# Tuning a nanobody against a DUF2203 protein

The target is a DUF2203 family protein from Actinomycetota, possibly a single domain of it.

Target sequence: MSEEEEKPIRHFSAEEANALLPSVAPLVEELRDAHALMEERQDEVTESIPTNGGGAVHREFREATSRAAKALGGLEELGLVVRDPSSGLVDFPAVREGQEVFLCWRLGEPSVAWFHPPETGFAGREPL

Starting nanobody: EVQLVESGGGLVQAGGSLRLSCVASGIIIKLLRVAWYRQPPGNERDWVATIILADTDYADSVKGRFTVSRDNAKNTLYLQMNSLEPEDTATYYCWDRQLRIWGQGTLVTVSS

The predicted pose of the binder on its target:
Amino acid sequence: MSEEEEKPIRHFSAEEANALLPSVAPLVEELRDAHALMEERQDEVTESIPTNGGGAVHREFREATSRAAKALGGLEELGLVVRDPSSGLVDFPAVREGQEVFLCWRLGEPSVAWFHPPETGFAGREPL
Amino acid sequence: EVQLVESGGGLVQAGGSLRLSCVASGIIIKLLRVAWYRQPPGNERDWVATIILADTDYADSVKGRFTVSRDNAKNTLYLQMNSLEPEDTATYYCWDRQLRIWGQGTLVTVSS
Repeated sequence: MSEEEEKPIRHFSAEEANALLPSVAPLVEELRDAHALMEERQDEVTESIPTNGGGAVHREFREATSRAAKALGGLEELGLVVRDPSSGLVDFPAVREGQEVFLCWRLGEPSVAWFHPPETGFAGREPL
Repeated sequence: EVQLVESGGGLVQAGGSLRLSCVASGIIIKLLRVAWYRQPPGNERDWVATIILADTDYADSVKGRFTVSRDNAKNTLYLQMNSLEPEDTATYYCWDRQLRIWGQGTLVTVSS
């Protein structure tokens, strides 16, 4: 199946990003949890000796993977970039002084309060 | 500056195998949603395969012969190509959905 038509990049103000956090945070949490389960079951699938194409562990792995992919897709539909499922790190595309940047948020932070240029990532983020 | 870099292309006889790699250069960024495309000489870019986390999907023409995989420690995606046919001759590209960038491509030539 070919790739779907690409949506335009949505650019966020800090106010828009913060207003979306109630919708974003549950998806990031679901992605983190499902991704962790996916990785745990993947290790167990790798250690098993499947001879007939389906045990509970294989089914659980497929289900966790589907949950994680759905949460990732939901965040992408809102216009976010997921940087790290394990820590819950996401970026909101934005424009600052005429330049493309990212507003940066990690699960557990009270608000979207940081930004970085594309080339530096989380480590180079600066306060808004 | 972040770039995707494909490697592993080359000349191989029909029936042979090659493994292509795709890695982000510049800063370390996780490759969560990546697609492989190929462009046969004189033709348009065709979709080959997609990986979303651990979820994979393939074009019918390559199912059972090609496998996408991920090495999380190296943040590298692979395209394992088995049972290659002359029709698989193309420049192969990776596309990262999160970064919205293409790689520069790696040429695969399958001779009969």

Numbering is sequential along each chain, not by an antibody scheme. All structures and outcomes here are computed and may not match real binding.

The nanobody's CDR1 reaches target Glu76 and Asp84, CDR2 lies along the helical surface from target Thr65 to Leu72, and CDR3 meets the strand at target Val81 and Val82. Each trial mutates the baseline, the best design so far.

## Gln98 to Asn

Problem: Gln98 in CDR3 touches target Glu76 and Val81 and hydrogen-bonds to the Val82 backbone. Is the Asn variant predicted to bind better or worse?

Solution: Worse, with no reliable pose. The shorter amide may fall short of the backbone.

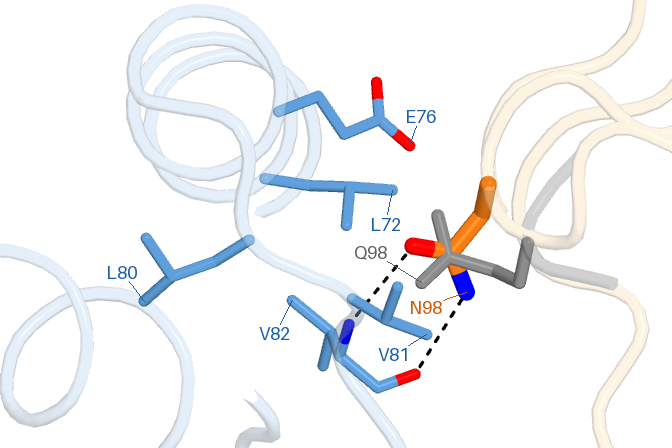
Gln98 to Asn near target Glu76 and Val82, with the old side chain gray, the new orange and target residues blue. These views use one predicted model apiece and draw its polar contacts as dashes; the text counts only contacts that most of the models share.

## Gln98 to Met

Problem: What does Met, replacing the same hydrogen-bonding Gln98, do to the complex's predicted strength?

Solution: It weakens it greatly, leaving the pose uncertain. Met has the reach but lacks the amide that probably anchors this loop.

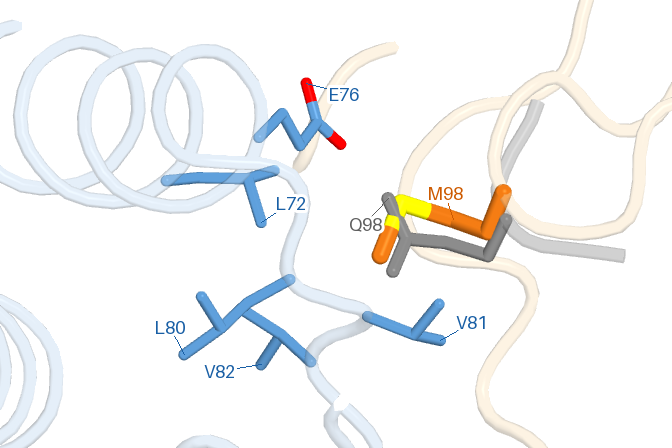
Gln98 to Met, overlaid on the earlier pose near target Glu76 and Val82.

## Arg97 to Tyr

Problem: Arg97 in CDR3 grazes target Glu76. Which way, if any, does Tyr move predicted binding?

Solution: Sharply downward, with no dependable pose. So faint a contact explains little, though positive charge may help near this acidic surface.

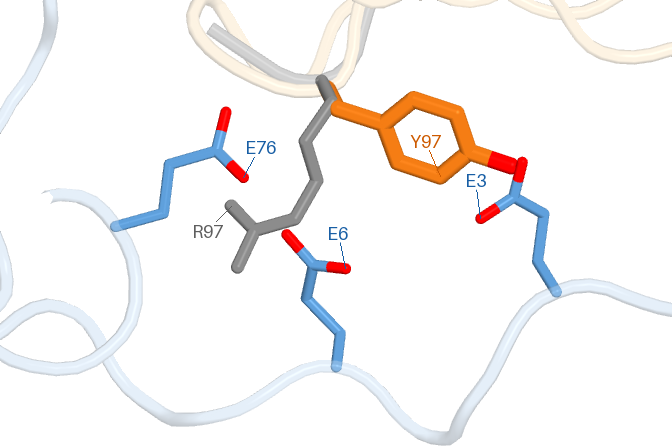
Arg97 to Tyr, overlaid on the earlier pose near target Glu6 and Glu76.

## Lys30 to Tyr

Problem: Lys30 in CDR1 forms a salt bridge with target Asp84. Should the Tyr variant bind better or worse?

Solution: Much worse in the prediction, and its placement is unclear. Losing the charge pair is the likely cause.

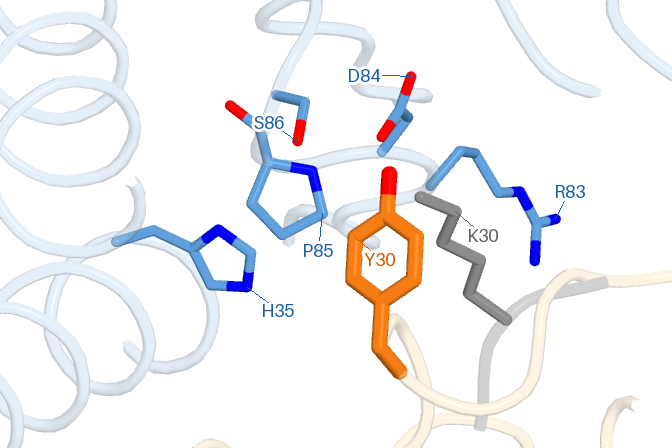
Lys30 to Tyr, overlaid on the earlier pose near target Asp84.

## Asp55 to Leu

Problem: Asp55 in CDR2 rests against target Thr65. How does Leu affect the modelled complex's strength?

Solution: It strengthens it greatly, and this variant becomes the baseline. Leu55 keeps target Thr65 and adds Ala69, although binder Ala54 loses target Met38. A nonpolar side chain probably suits this patch better than a carboxylate, which is costly to strip of water.

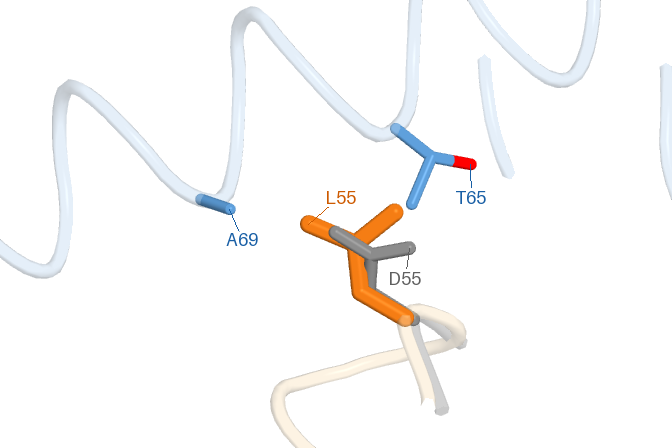
Asp55 to Leu beside target Thr65 and Ala69.

## Leu99 to Pro

Problem: Leu99 in CDR3 brushes target Arg83. In what direction does Pro move expected binding?

Solution: Steeply downward. Pro99 makes no lasting target contact, and its rigid ring may distort the loop beside binder Gln98.

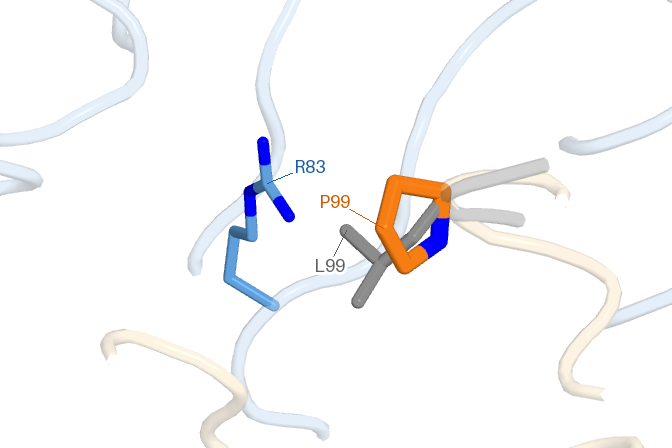
Leu99 to Pro near target Arg83.

## Arg33 to Tyr

Problem: Arg33 in CDR1 lies against target Glu76 in a salt bridge. Does the Tyr variant bind better or worse in the model?

Solution: Far worse, with no trustworthy pose. The long, rigid side chain may fit poorly against target Glu76.

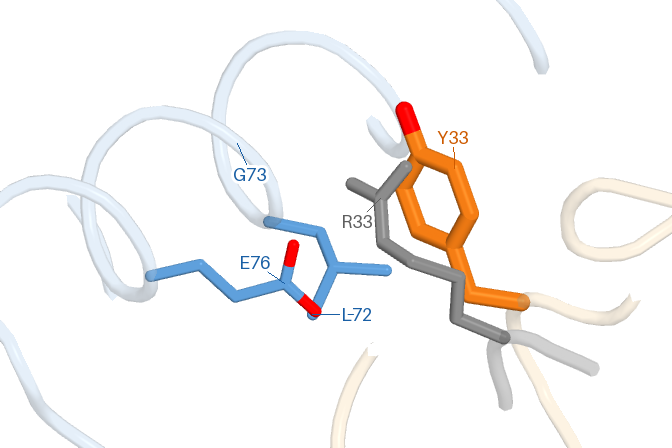
Arg33 to Tyr near target Leu72 and Glu76.

## Arg33 to Gln

Problem: What happens to predicted strength when Gln replaces Arg33, the partner of target Glu76?

Solution: It falls substantially. The binder shifts, and Gln33 meets target Leu72 instead. Polarity alone seems insufficient to hold target Glu76.

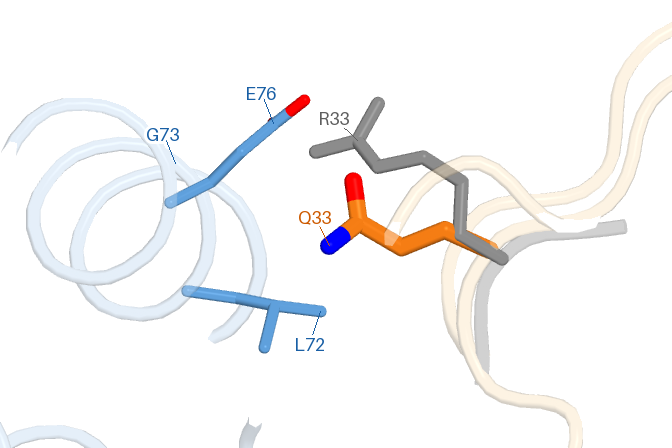
Arg33 to Gln near target Leu72 and Glu76.

## Ala54 to Trp

Problem: Ala54 in CDR2 now sits against target Phe61. Which way does Trp move computed binding?

Solution: Far downward, with no convincing pose. There is probably too little room for an indole ring.

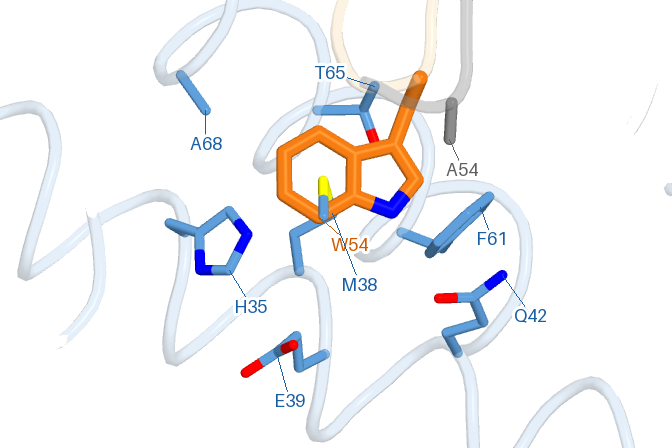
Ala54 to Trp, overlaid on the earlier pose near target Met38 and Phe61.

## Ile52 to Ser

Problem: Ile52 in CDR2 lightly touches target Ala69 and Leu72. Is the Ser variant expected to bind better or worse?

Solution: Worse. Ser52 has no consistent target contact, suggesting that Ile supplies useful nonpolar filling or supports the loop.

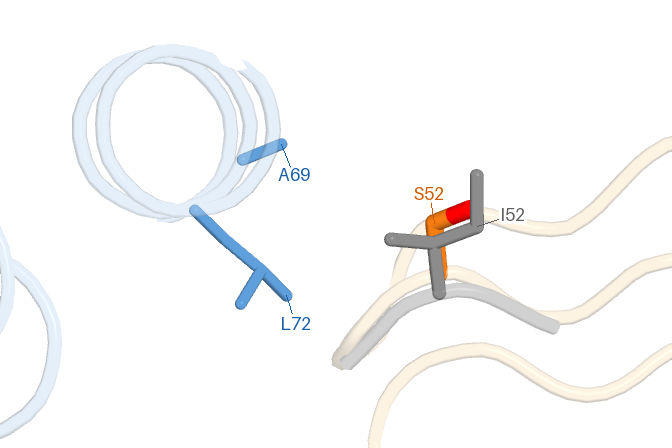
Ile52 to Ser near target Ala69 and Leu72.

## Leu53 to Ser

Problem: Leu53 in CDR2 nestles among target Ala68, Ala69 and Leu72. What does Ser do to predicted strength?

Solution: It weakens the complex severely, and no clear pose emerges. A small hydroxyl side chain likely leaves this hydrophobic patch uncovered.

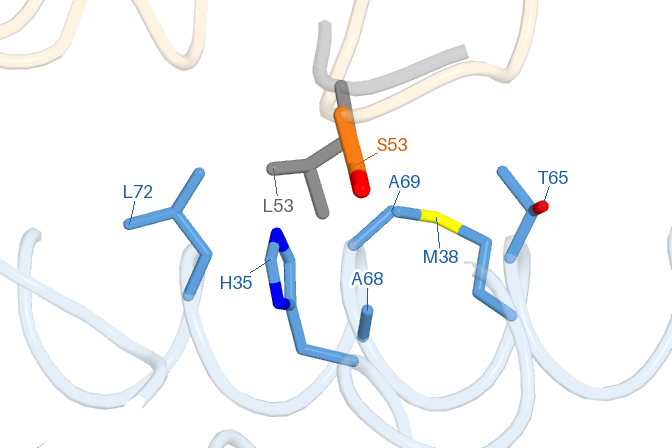
Leu53 to Ser near target Ala68, Ala69 and Leu72.

## Leu53 to Arg

Problem: Where does modelled binding go if Arg replaces Leu53 on that same patch?

Solution: Sharply down. The binder adopts another pose, where Arg53 finds no stable partner. With Ser also failing, the site appears to need nonpolar character as well as size.

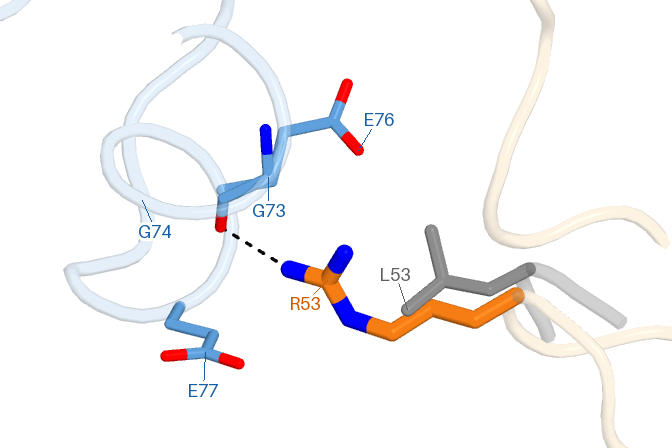
Leu53 to Arg near target Glu76 and Glu77, with the old binder overlaid on the new pose.

## Ile27 to Leu

Problem: Ile27 in CDR1 skims target Pro118, Glu119 and Thr120. Is the Leu variant predicted to bind better or worse?

Solution: Neither; it is about the same, and Ile stays. Leu27 still grazes target Pro118 and Glu119, so this edge seems to accept either isomer.

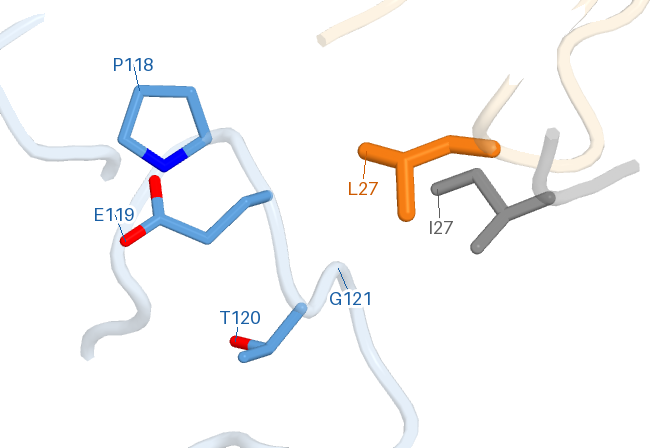
Ile27 to Leu near target Pro118 and Glu119.

## Arg100 to Lys

Problem: Arg100 in CDR3 now touches target Glu6 and Ile9, forming a salt bridge with Glu6 and a hydrogen bond to the Lys7 backbone. What does Lys do to computed strength?

Solution: Nothing notable, so Arg stays. Lys100 retains only target Ile9, while binder Leu99 gains target Val81. The lost polar contacts may matter little, or the gain may offset them.

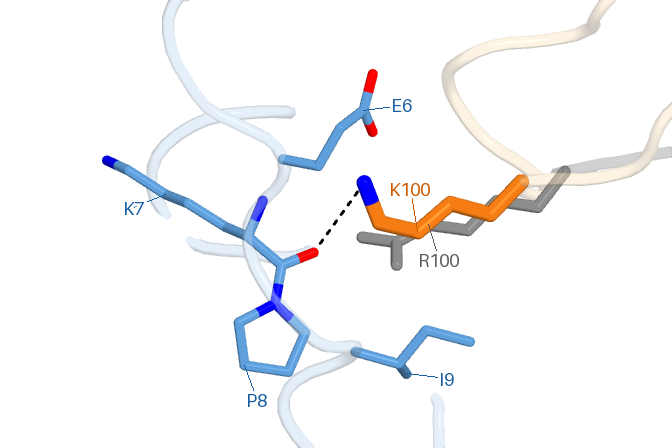
Arg100 to Lys near target Glu6, Lys7 and Ile9.

## Gln98 to Leu

Problem: Gln98 contacts target Glu76, Val81 and Val82, still hydrogen-bonding to the Val82 backbone. Which way does Leu move predicted binding?

Solution: Strongly downward. Leu98 touches target Leu72 and Glu76 but loses the strand. With Asn and Met, this points to a need for both Gln's length and its amide.

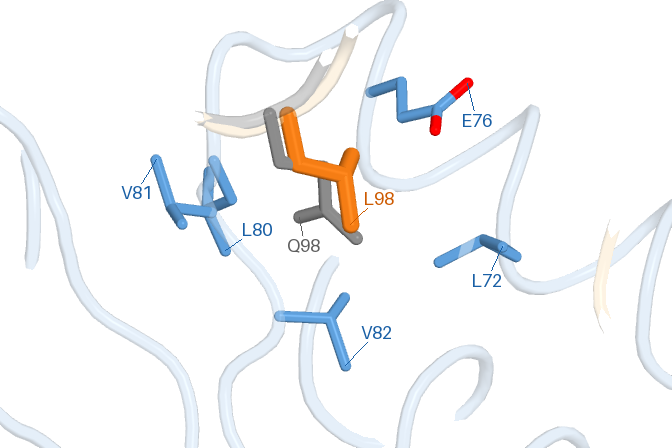
Gln98 to Leu near target Leu72, Glu76 and Val82.

## Ile52 to Tyr

Problem: Ile52 makes glancing contact with target Ala69 and Leu72. Should the Tyr variant bind better or worse?

Solution: Far worse by prediction, with no settled pose. Ser may be too small here and Tyr too bulky.

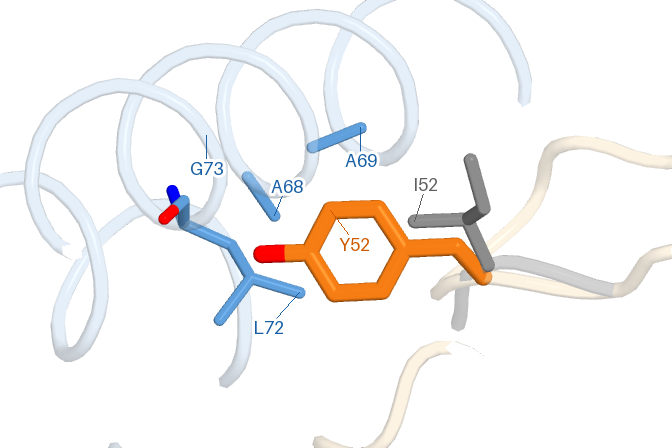
Ile52 to Tyr, overlaid on the earlier pose near target Ala69 and Leu72.

## Arg33 to His

Problem: Arg33 still forms its salt bridge with target Glu76. What does His do to the complex's predicted strength?

Solution: It strengthens it, giving a new baseline. His33 lies against target Glu76 and hydrogen-bonds to it. Binder Ile52 settles onto target Ala69 as Leu53 leaves it, and binder Leu99 gains target Val81. The salt bridge thus appears replaceable: the compact ring may position a hydrogen-bond donor as Tyr and Gln cannot.

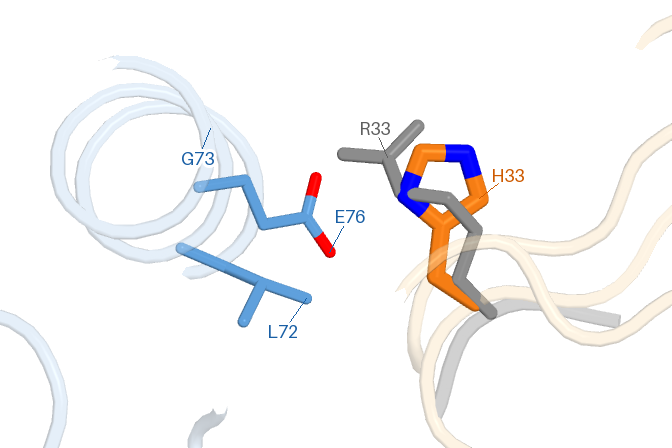
Arg33 to His near target Leu72 and Glu76.

## What the target wants

The best design carries Asp55 to Leu and Arg33 to His. It is predicted to bind far better than the starting nanobody, with a confidently modelled interface.

Final sequence: EVQLVESGGGLVQAGGSLRLSCVASGIIIKLLHVAWYRQPPGNERDWVATIILALTDYADSVKGRFTVSRDNAKNTLYLQMNSLEPEDTATYYCWDRQLRIWGQGTLVTVSS

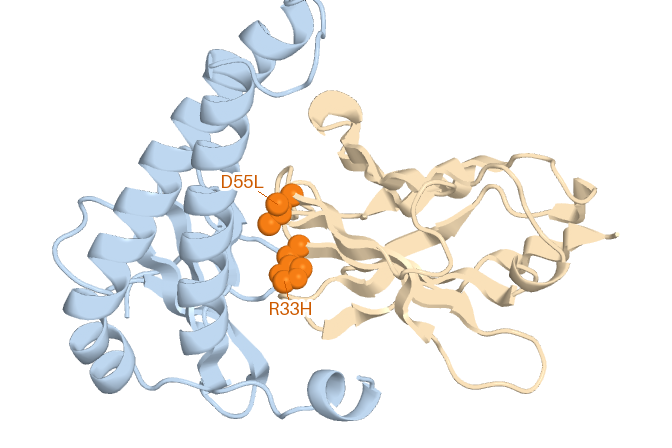
The final complex, with the target pale blue, the binder pale orange and the mutated side chains as orange spheres.

The predictions favor medium-sized aliphatic side chains against the target's helical surface: Ile52 on target Ala69, Leu53 on target Met38, Ala68 and Leu72, and Leu55 on target Thr65 and Ala69. Binder Leu32 and Leu99 add nonpolar contact around target Val81, Val82 and Pro85.

They also favor well-placed polar partners: Lys30 for target Asp84, His33 for target Glu76, and Gln98 for the target's Val82 backbone. Binder positions 27 and 100 tolerate the conservative swaps tried.

In the binder, the predictions argue against Ser or Arg at 53, Ser at 52, Gln at 33, Pro at 99, shortening or removing the amide at 98, and large aromatic rings at 30, 33, 52, 54 or 97.